# Tuning a minibinder against a Maribacter DUF4252 protein

The target is a DUF4252 domain-containing protein from Maribacter, possibly a single domain of it. Its site is made of strands and loops, mixing hydrophobic side chains with polar and charged ones.

Target sequence: MQKLALLMVVLLMYSCMSSQKSEKSKGSGTIESTKIKALINPERFGKIENANTVIRIDLVKTLIEGTENEYYNQLKVLDTLNVNSAQELKQVLIDDTNYVWDLQNSNSSFDPQQQFILKNNDEQLTILLDENENKIAFMDLFGRKVISVTSGFPFFRKNLSDKK

Starting 87-residue minibinder: MSEEEAEKLLEELIRKMLKILEPLKKKLKRKGVKDKEYFEWLEWLSGMFIVLYWEDVKNGILTKEEAVKEYKKKMEKVVKKYLKSLQ

This is the structural model for those sequences.
């Protein structure tokens, strides 16, 4: 019923736009990447597309021995993604609908729990994921770009299960 | 290489490479750099290269000694470029 009520409220716009056009665009599997490509720049975007190896890393906050409250992120390499999982990751990263474009401020904390390294020969890009704050970062030699993700964002702990 | 051997290798590389990073961080502080965001980025960048060079050692592309040398070269270049940009 929420879907039908929403349809009623926006029916004039859908009628003008043609539901086939809107449905066709979303239903065809076409991914719109214009905004994310602009945010991270075309070079980083190309690193996502061209990656042939994806390494998954857990970031474990670990007390520095001999201190009371100083921590570092211990790197625990979990695996290298298979072809299907790597492709799934790429499809999620390049899809504009997975990001929140109205809330790109950096005032809140960013403390990631998971990292992916995307690589192809000498090209590398790091993706840092903060599930607690619903943020990810794109990072390389030239800096870091942080952006909020939608509440439904697949943080890849569940959504990279084996898919044939 | 076994998973246990790979984990021990990673721990060894982390120790050796952090011994390179700490003097670079001290150099930045001596030059008056207080940019918290830059130091955070540098730490994450270091982590990325540690993992990448560890993979190269695991795959026989680099020796441990070569990996440490390449890490040092990369991180020194990054810090040098940043310090030059401050003039």
């Amino acid at each position: 019923m929420q879907k039908l009520a929403l349809l009623m409220v926006v029916l004039l716009m859908y009628s003008c736009m043609s539901s086939q056009k809107s449905e066709k665009s979303k239903g065809s599997g076409t991914i719109e990447s214009t905004k994310i490509k602009a945010l991270i720049n075309p070079e980083r975007f190309g690193k996502i597309e061209n990656a042939n190896t994806v390494i998954r890393i857990d970031l474990v906050k670990t007390l520095i021995e001999g201190t009371e409250n100083e921590y570092y992120n211990q790197l625990k390499v979990l695996d290298t993604l298979n072809v299907n999982s790597a492709q799934e990751l790429k499809q999620v990263l390049i899809d504009d609908t997975n990001y929140v474009w109205d809330l790109q401020n950096s005032n809140s904390s960013f403390d990631p729990q998971q990292q992916f390294i995307l690589k192809n020969n000498d090209e590398q890009l790091t993706i840092l994921l903060d599930e607690n704050e619903n943020k990810i970062a794109f990072m390389d030699l030239f800096g870091r770009k942080v952006i909020s993700v939608t509440s439904g964002f697949p943080f890849f702990r569940k959504n990279l299960s084996d898919k044939k | 290489m076994s998973e246990e051997e790979a984990e021990k290798l990673l721990e060894e590389l982390i120790r050796k490479m952090l011994k390179i990073l700490e003097p670079l961080k001290k150099k930045l502080k001596r030059k008056g750099v207080k940019d918290k965001e830059y130091f955070e980025w540098l730490e994450w960048l270091s982590g990325m290269f540690i993992v990448l060079y560890w993979e190269d050692v695991k795959n026989g592309i680099l020796t441990k000694e070569e990996a440490v040398k390449e890490y040092k070269k990369k991180m020194e270049k990054v810090v040098k470029k940043y310090l030059k940009s401050l003039q």

All structures and binding changes here come from computation, and none has been checked experimentally. The starting design, our first lead, meets the target mainly through its second helix.

## 1. Leucine 10 to isoleucine, glutamate 55 to lysine

With these two edits, predicted binding comes out far weaker than for the current lead. Binder Leu10, in helix 1, only grazes target Leu75 and Val77, while Glu55, in helix 2, rests against target Ile55. The variant has no reliable pose, and this step cannot separate the two effects.

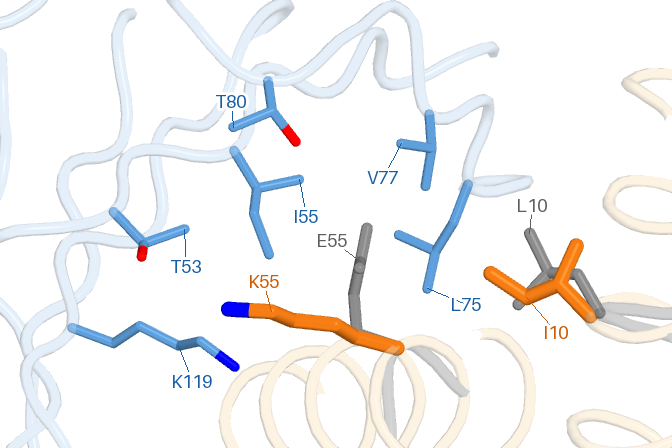
Leucine 10 to isoleucine and glutamate 55 to lysine on the earlier pose, with old side chains gray, new ones orange, and target residues including Ile55, Leu75 and Val77 blue. Here and below, any dashes link polar atoms that lie close in one sampled model; the discussion ignores those that don't recur across predictions.

## 2. Phenylalanine 49 to leucine, lysine 74 to glutamate

Let's talk about this pair: it is predicted to hurt binding badly. Binder Phe49 lies against target Leu141, whereas binder Lys74, in helix 3, has no lasting contact. Losing the ring may cost hydrophobic packing, but the variant cannot be placed reliably and the charge reversal could also matter.

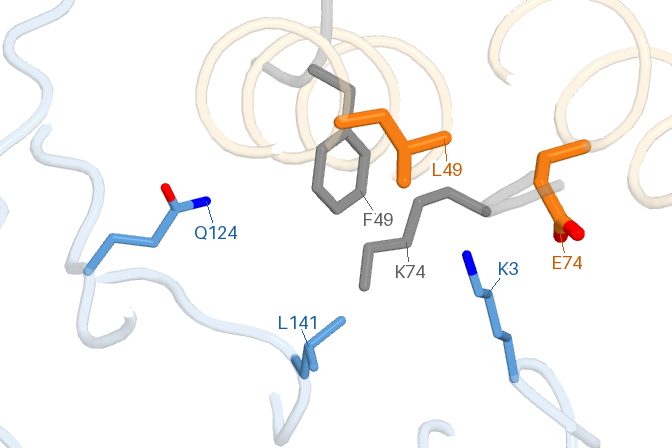
Phenylalanine 49 to leucine and lysine 74 to glutamate, with target Lys3, Gln124 and Leu141.

## 3. Aspartate 56 to tyrosine

Next to the current lead, the Tyr56 variant is modelled to bind far worse. Binder Asp56 sits in helix 2 without steadily touching the target, and the variant finds no convincing pose. The contacts don't explain this loss.

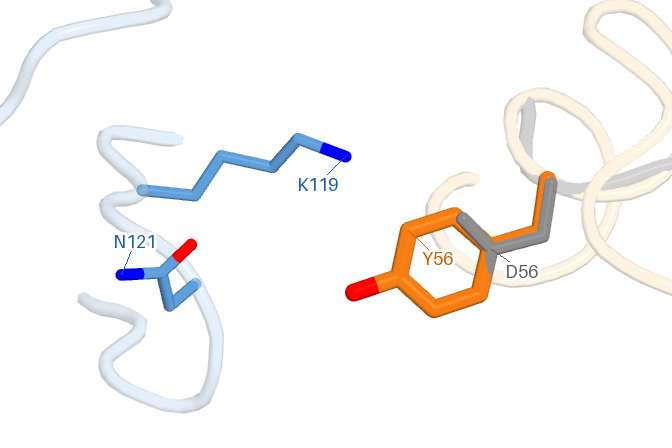
Aspartate 56 to tyrosine on the earlier pose, with target Lys119 and Asn121.

## 4. Leucine 10 to glycine

The Gly10 variant's affinity is estimated to be far lower than the current lead's. Binder Leu10 only brushes target Leu75 and Val77, yet without it no dependable pose emerges. Leucine's particular shape may support the binder's own helices, which would also fit step 1.

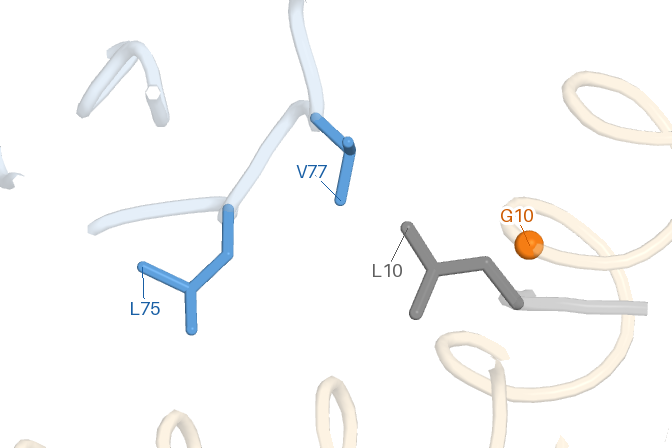
Leucine 10 to glycine, with target Leu75 and Val77.

## 5. Leucine 45 to phenylalanine

The Phe45 variant is predicted to be a much weaker binder than the current lead. Binder Leu45, in helix 2, nestles against target Met139 and Leu141. Phenylalanine is also hydrophobic but leaves the pose uncertain, suggesting that its rigid ring is too bulky here.

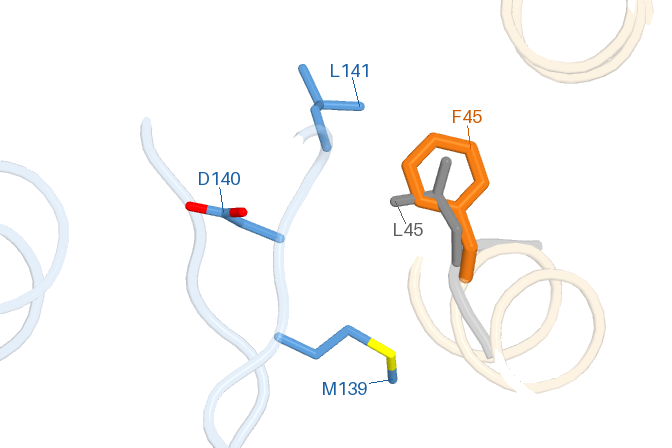
Leucine 45 to phenylalanine, with target Met139, Asp140 and Leu141.

## 6. Methionine 48 to aspartate

With aspartate at 48, computed binding comes out weaker than for the current lead. Binder Met48, midway along helix 2, touches target Ile117 and Gln124. Aspartate still reaches Ile117 and forms hydrogen bonds to target Gln115 and Thr126. Those bonds probably fail to repay the cost of taking a charged group out of water.

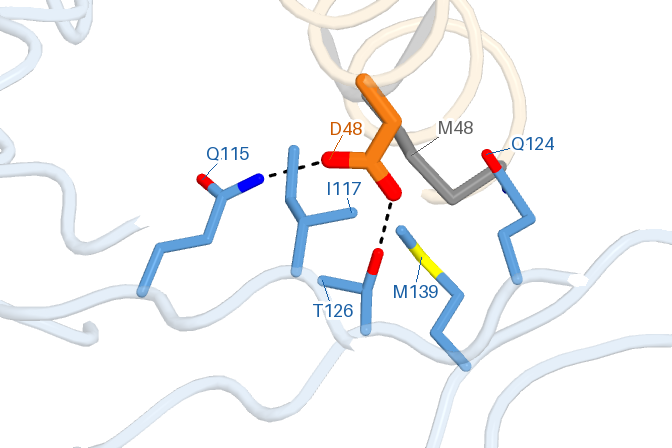
Methionine 48 to aspartate, with target Gln115, Ile117, Gln124 and Thr126.

## 7. Lysine 16 to tyrosine, tryptophan 41 to tyrosine

Taken together, these edits leave predicted binding about the same, and neither is kept. Binder position 16, in helix 1, has no stable contact either way. Binder Trp41, in helix 2, covers target Met139, Leu141 and Gly143 and hydrogen-bonds to the Asp140 backbone. Tyrosine keeps most of this, trading the Leu141 packing for a backbone hydrogen bond, so either aromatic donor seems to serve.

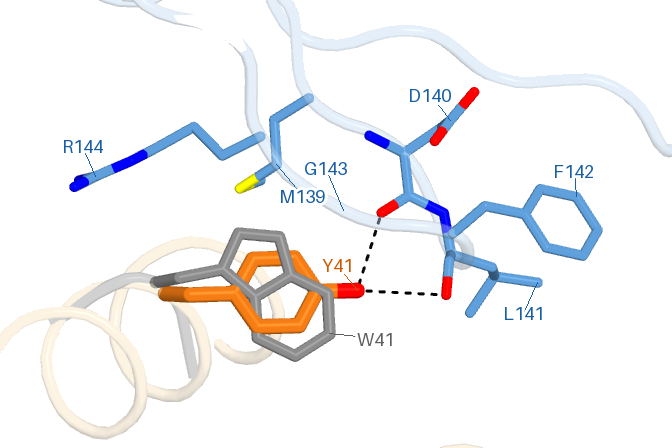
Tryptophan 41 to tyrosine, with the old binder laid onto the new pose beside target Met139 through Arg144.

## 8. Phenylalanine 49 to proline

Compared with the current lead, the Pro49 variant is expected to bind far worse. The ring that met target Leu141 is gone, and no trustworthy pose remains. Proline also lacks the backbone NH that helices rely on, so it may distort helix 2.

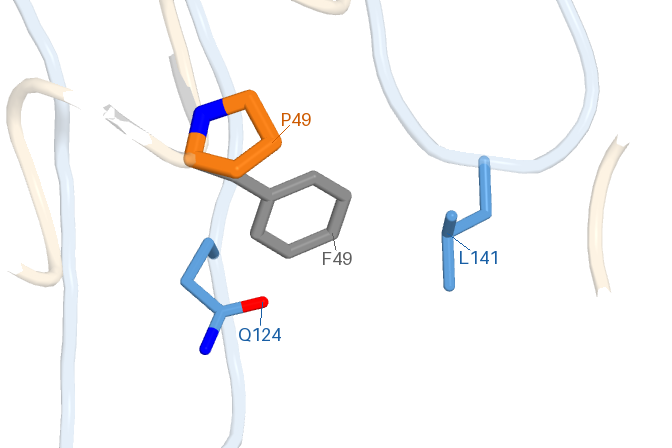
Phenylalanine 49 to proline on the earlier pose, with target Gln124 and Leu141.

## 9. Methionine 48 to glutamate, aspartate 56 to tryptophan

This variant's affinity is estimated to be far below the current lead's. A charge replaces the methionine that met target Ile117 and Gln124, a large ring replaces the noncontacting binder Asp56, and the pose is unresolved. Steps 3 and 6 suggest that either edit could contribute.

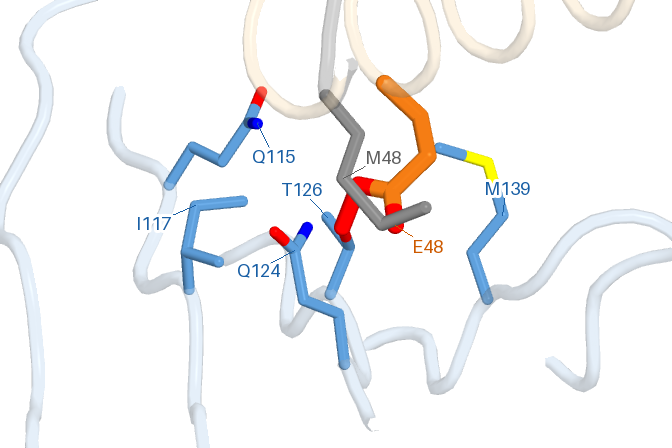
Methionine 48 to glutamate, with target Ile117, Gln124 and Met139.

## 10. Methionine 48 to asparagine

The Asn48 variant is modelled as a far weaker binder than the current lead. It has no settled pose despite asparagine being neutral, so charge alone cannot explain the trouble at this position. More likely, target Ile117 favors a hydrophobic partner, which aspartate, glutamate and asparagine all fail to supply.

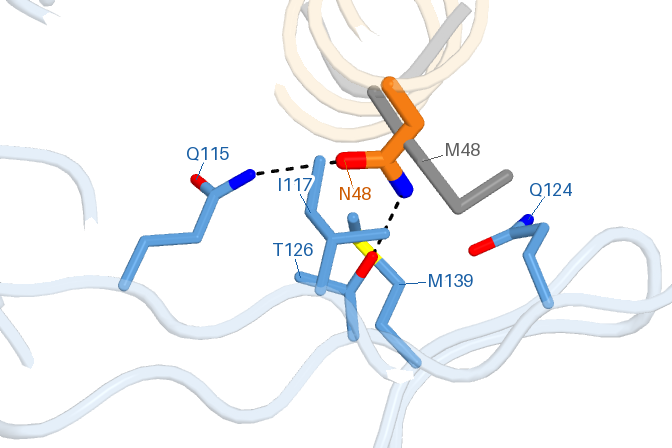
Methionine 48 to asparagine, with target Ile117, Gln124 and Met139.

## 11. Arginine 15 to lysine, lysine 80 to asparagine

With both edits, predicted binding comes out stronger, and the variant becomes the current lead. Neither binder position, 15 in helix 1 or 80 in helix 3, holds a target contact before or after. The contacts offer no explanation, and neither edit can be credited alone.

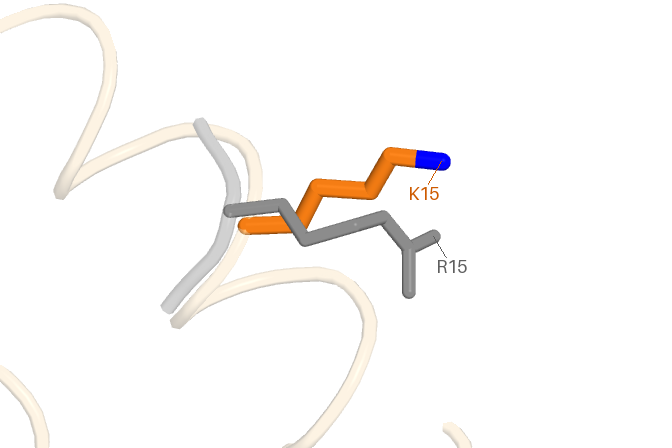
Arginine 15 to lysine, with no target residue close enough to draw.

## 12. Valine 51 to tyrosine

Consider tyrosine at 51: it is predicted to hurt binding severely. Binder Val51, in helix 2, fits among target Ile55, Ile57, Val77 and Ile117. The variant cannot be positioned with confidence, probably because this hydrophobic cluster has no room for a large ring with a polar tip.

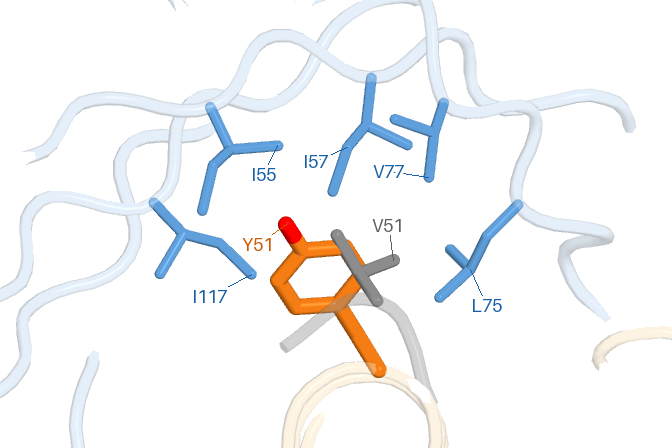
Valine 51 to tyrosine, with target Ile55, Ile57, Leu75, Val77 and Ile117.

## 13. Tryptophan 44 to glutamine

Next to the current lead, the Gln44 variant is predicted to bind far better, and the edit is kept. Binder Trp44, in helix 2, spreads over target Leu59, Asn73, Pro112, Leu128 and Met139. Glutamine retains only Leu128 but adds a hydrogen bond to target Arg144, while binder Ile50 gains contact with target Leu75. The slimmer side chain may let the helix seat better, with its amide suiting the nearby arginine.

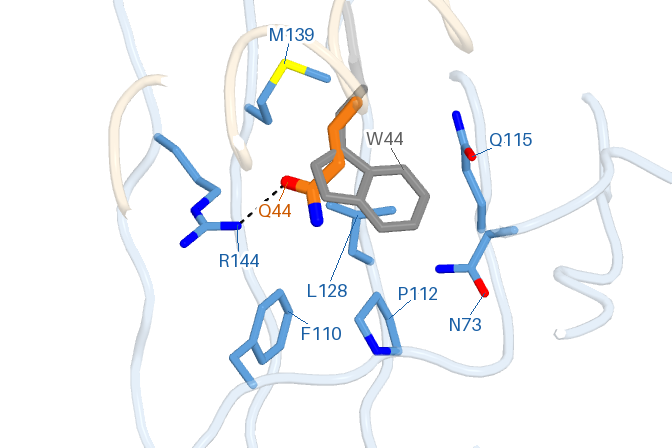
Tryptophan 44 to glutamine, with target Asn73, Pro112, Leu128, Met139 and Arg144.

## 14. Tryptophan 54 to tyrosine

The Tyr54 variant's affinity is estimated to be close to the current lead's, so tryptophan stays. Either ring, late in helix 2, leans on target Val77. The salt bridge between binder Glu55 and target Lys119 disappears, apparently at little net cost.

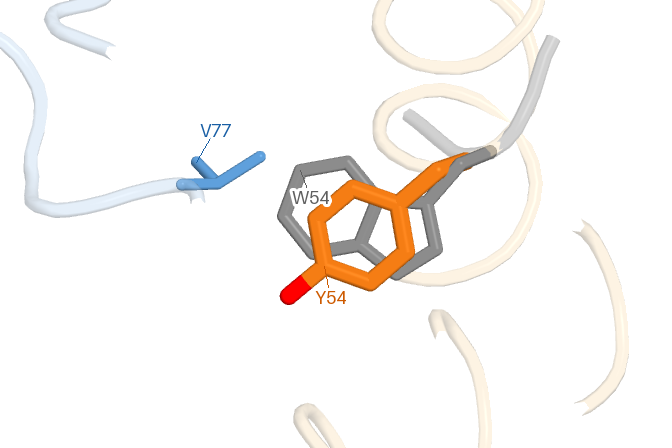
Tryptophan 54 to tyrosine, with target Val77.

## 15. Isoleucine 14 to glutamate

The Glu14 variant is computed to be a stronger binder and becomes the current lead. Binder Ile14, in helix 1, touches target Leu75. Glutamate keeps that contact, reaches target Gln74 and hydrogen-bonds to the Leu75 backbone, which isoleucine's side chain cannot do.

That bond may help anchor helix 1 along the strand. Binder Leu10 and Leu18 now press against target Leu75 and Tyr72 respectively, and binder Glu11 forms a salt bridge with target Lys76.

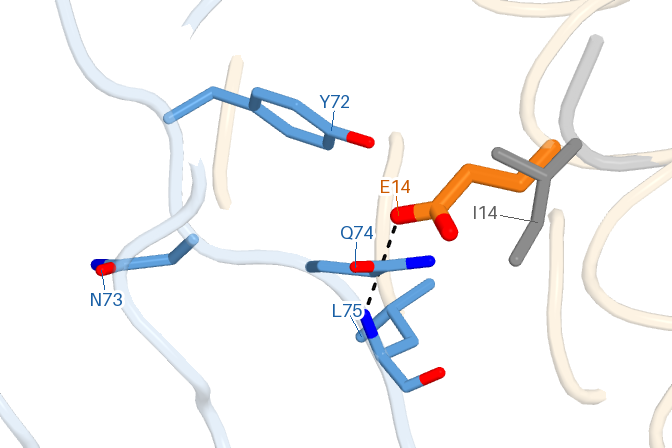
Isoleucine 14 to glutamate, with target Tyr72 through Leu75.

## 16. Leucine 52 to glutamine

With glutamine at 52, modelled binding comes out weaker than for the current lead, so leucine stays. This helix 2 position swaps packing against target Gln124 for a hydrogen bond to it. Meanwhile, binder Met48 loses target Ile117, and binder Val51 loses target Ile55 and Val77. The lost hydrophobic contact seems to outweigh the new bond.

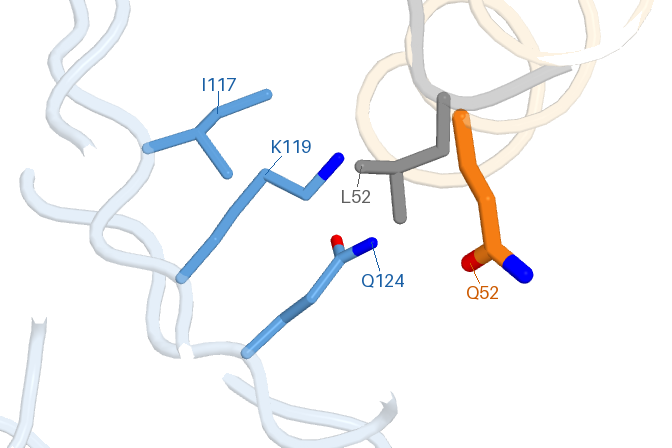
Leucine 52 to glutamine, with target Ile117, Lys119 and Gln124.

## The resulting design and what the target favors

The best design comes from step 15 and is predicted to bind far better than the start. It carries isoleucine 14 to glutamate, arginine 15 to lysine, tryptophan 44 to glutamine and lysine 80 to asparagine.

Final sequence: MSEEEAEKLLEELEKKMLKILEPLKKKLKRKGVKDKEYFEWLEQLSGMFIVLYWEDVKNGILTKEEAVKEYKKKMEKVVNKYLKSLQ

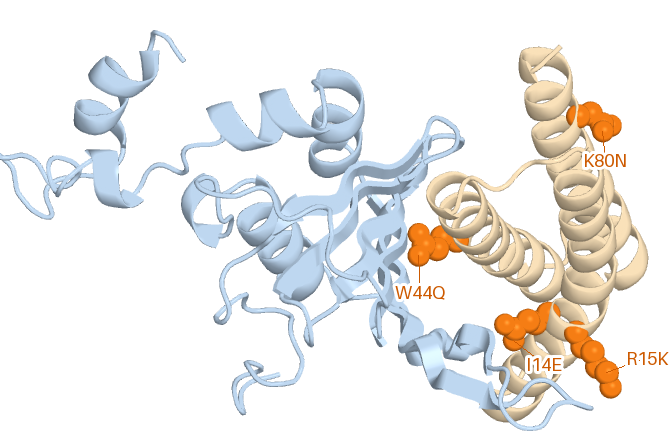
The final complex, with the target pale blue, the binder pale orange and the changed side chains as orange spheres.

The predictions favor a closely fitted hydrophobic face on binder helix 2. Leu45 and Phe49 meet target Leu141, Met48 meets target Ile117, and a compact Val51 sits in the target's aliphatic cluster, flanked by binder Ile50 and Leu52. Binder positions 41 and 54 appear to accept tryptophan or tyrosine.

Polar residues are favored where they find a partner while preserving that face: binder Gln44 with target Arg144, and binder Glu14 with the target Leu75 backbone. In the final model, binder Glu37 and Glu40 also pair with target Arg144, and binder Glu11 and Glu55 with target Lys76 and Lys119 respectively.

On the binder, the predictions argue against large rings at 44, 45, 51 and 56, polar replacements at 48 and 52, glycine at 10 and proline at 49.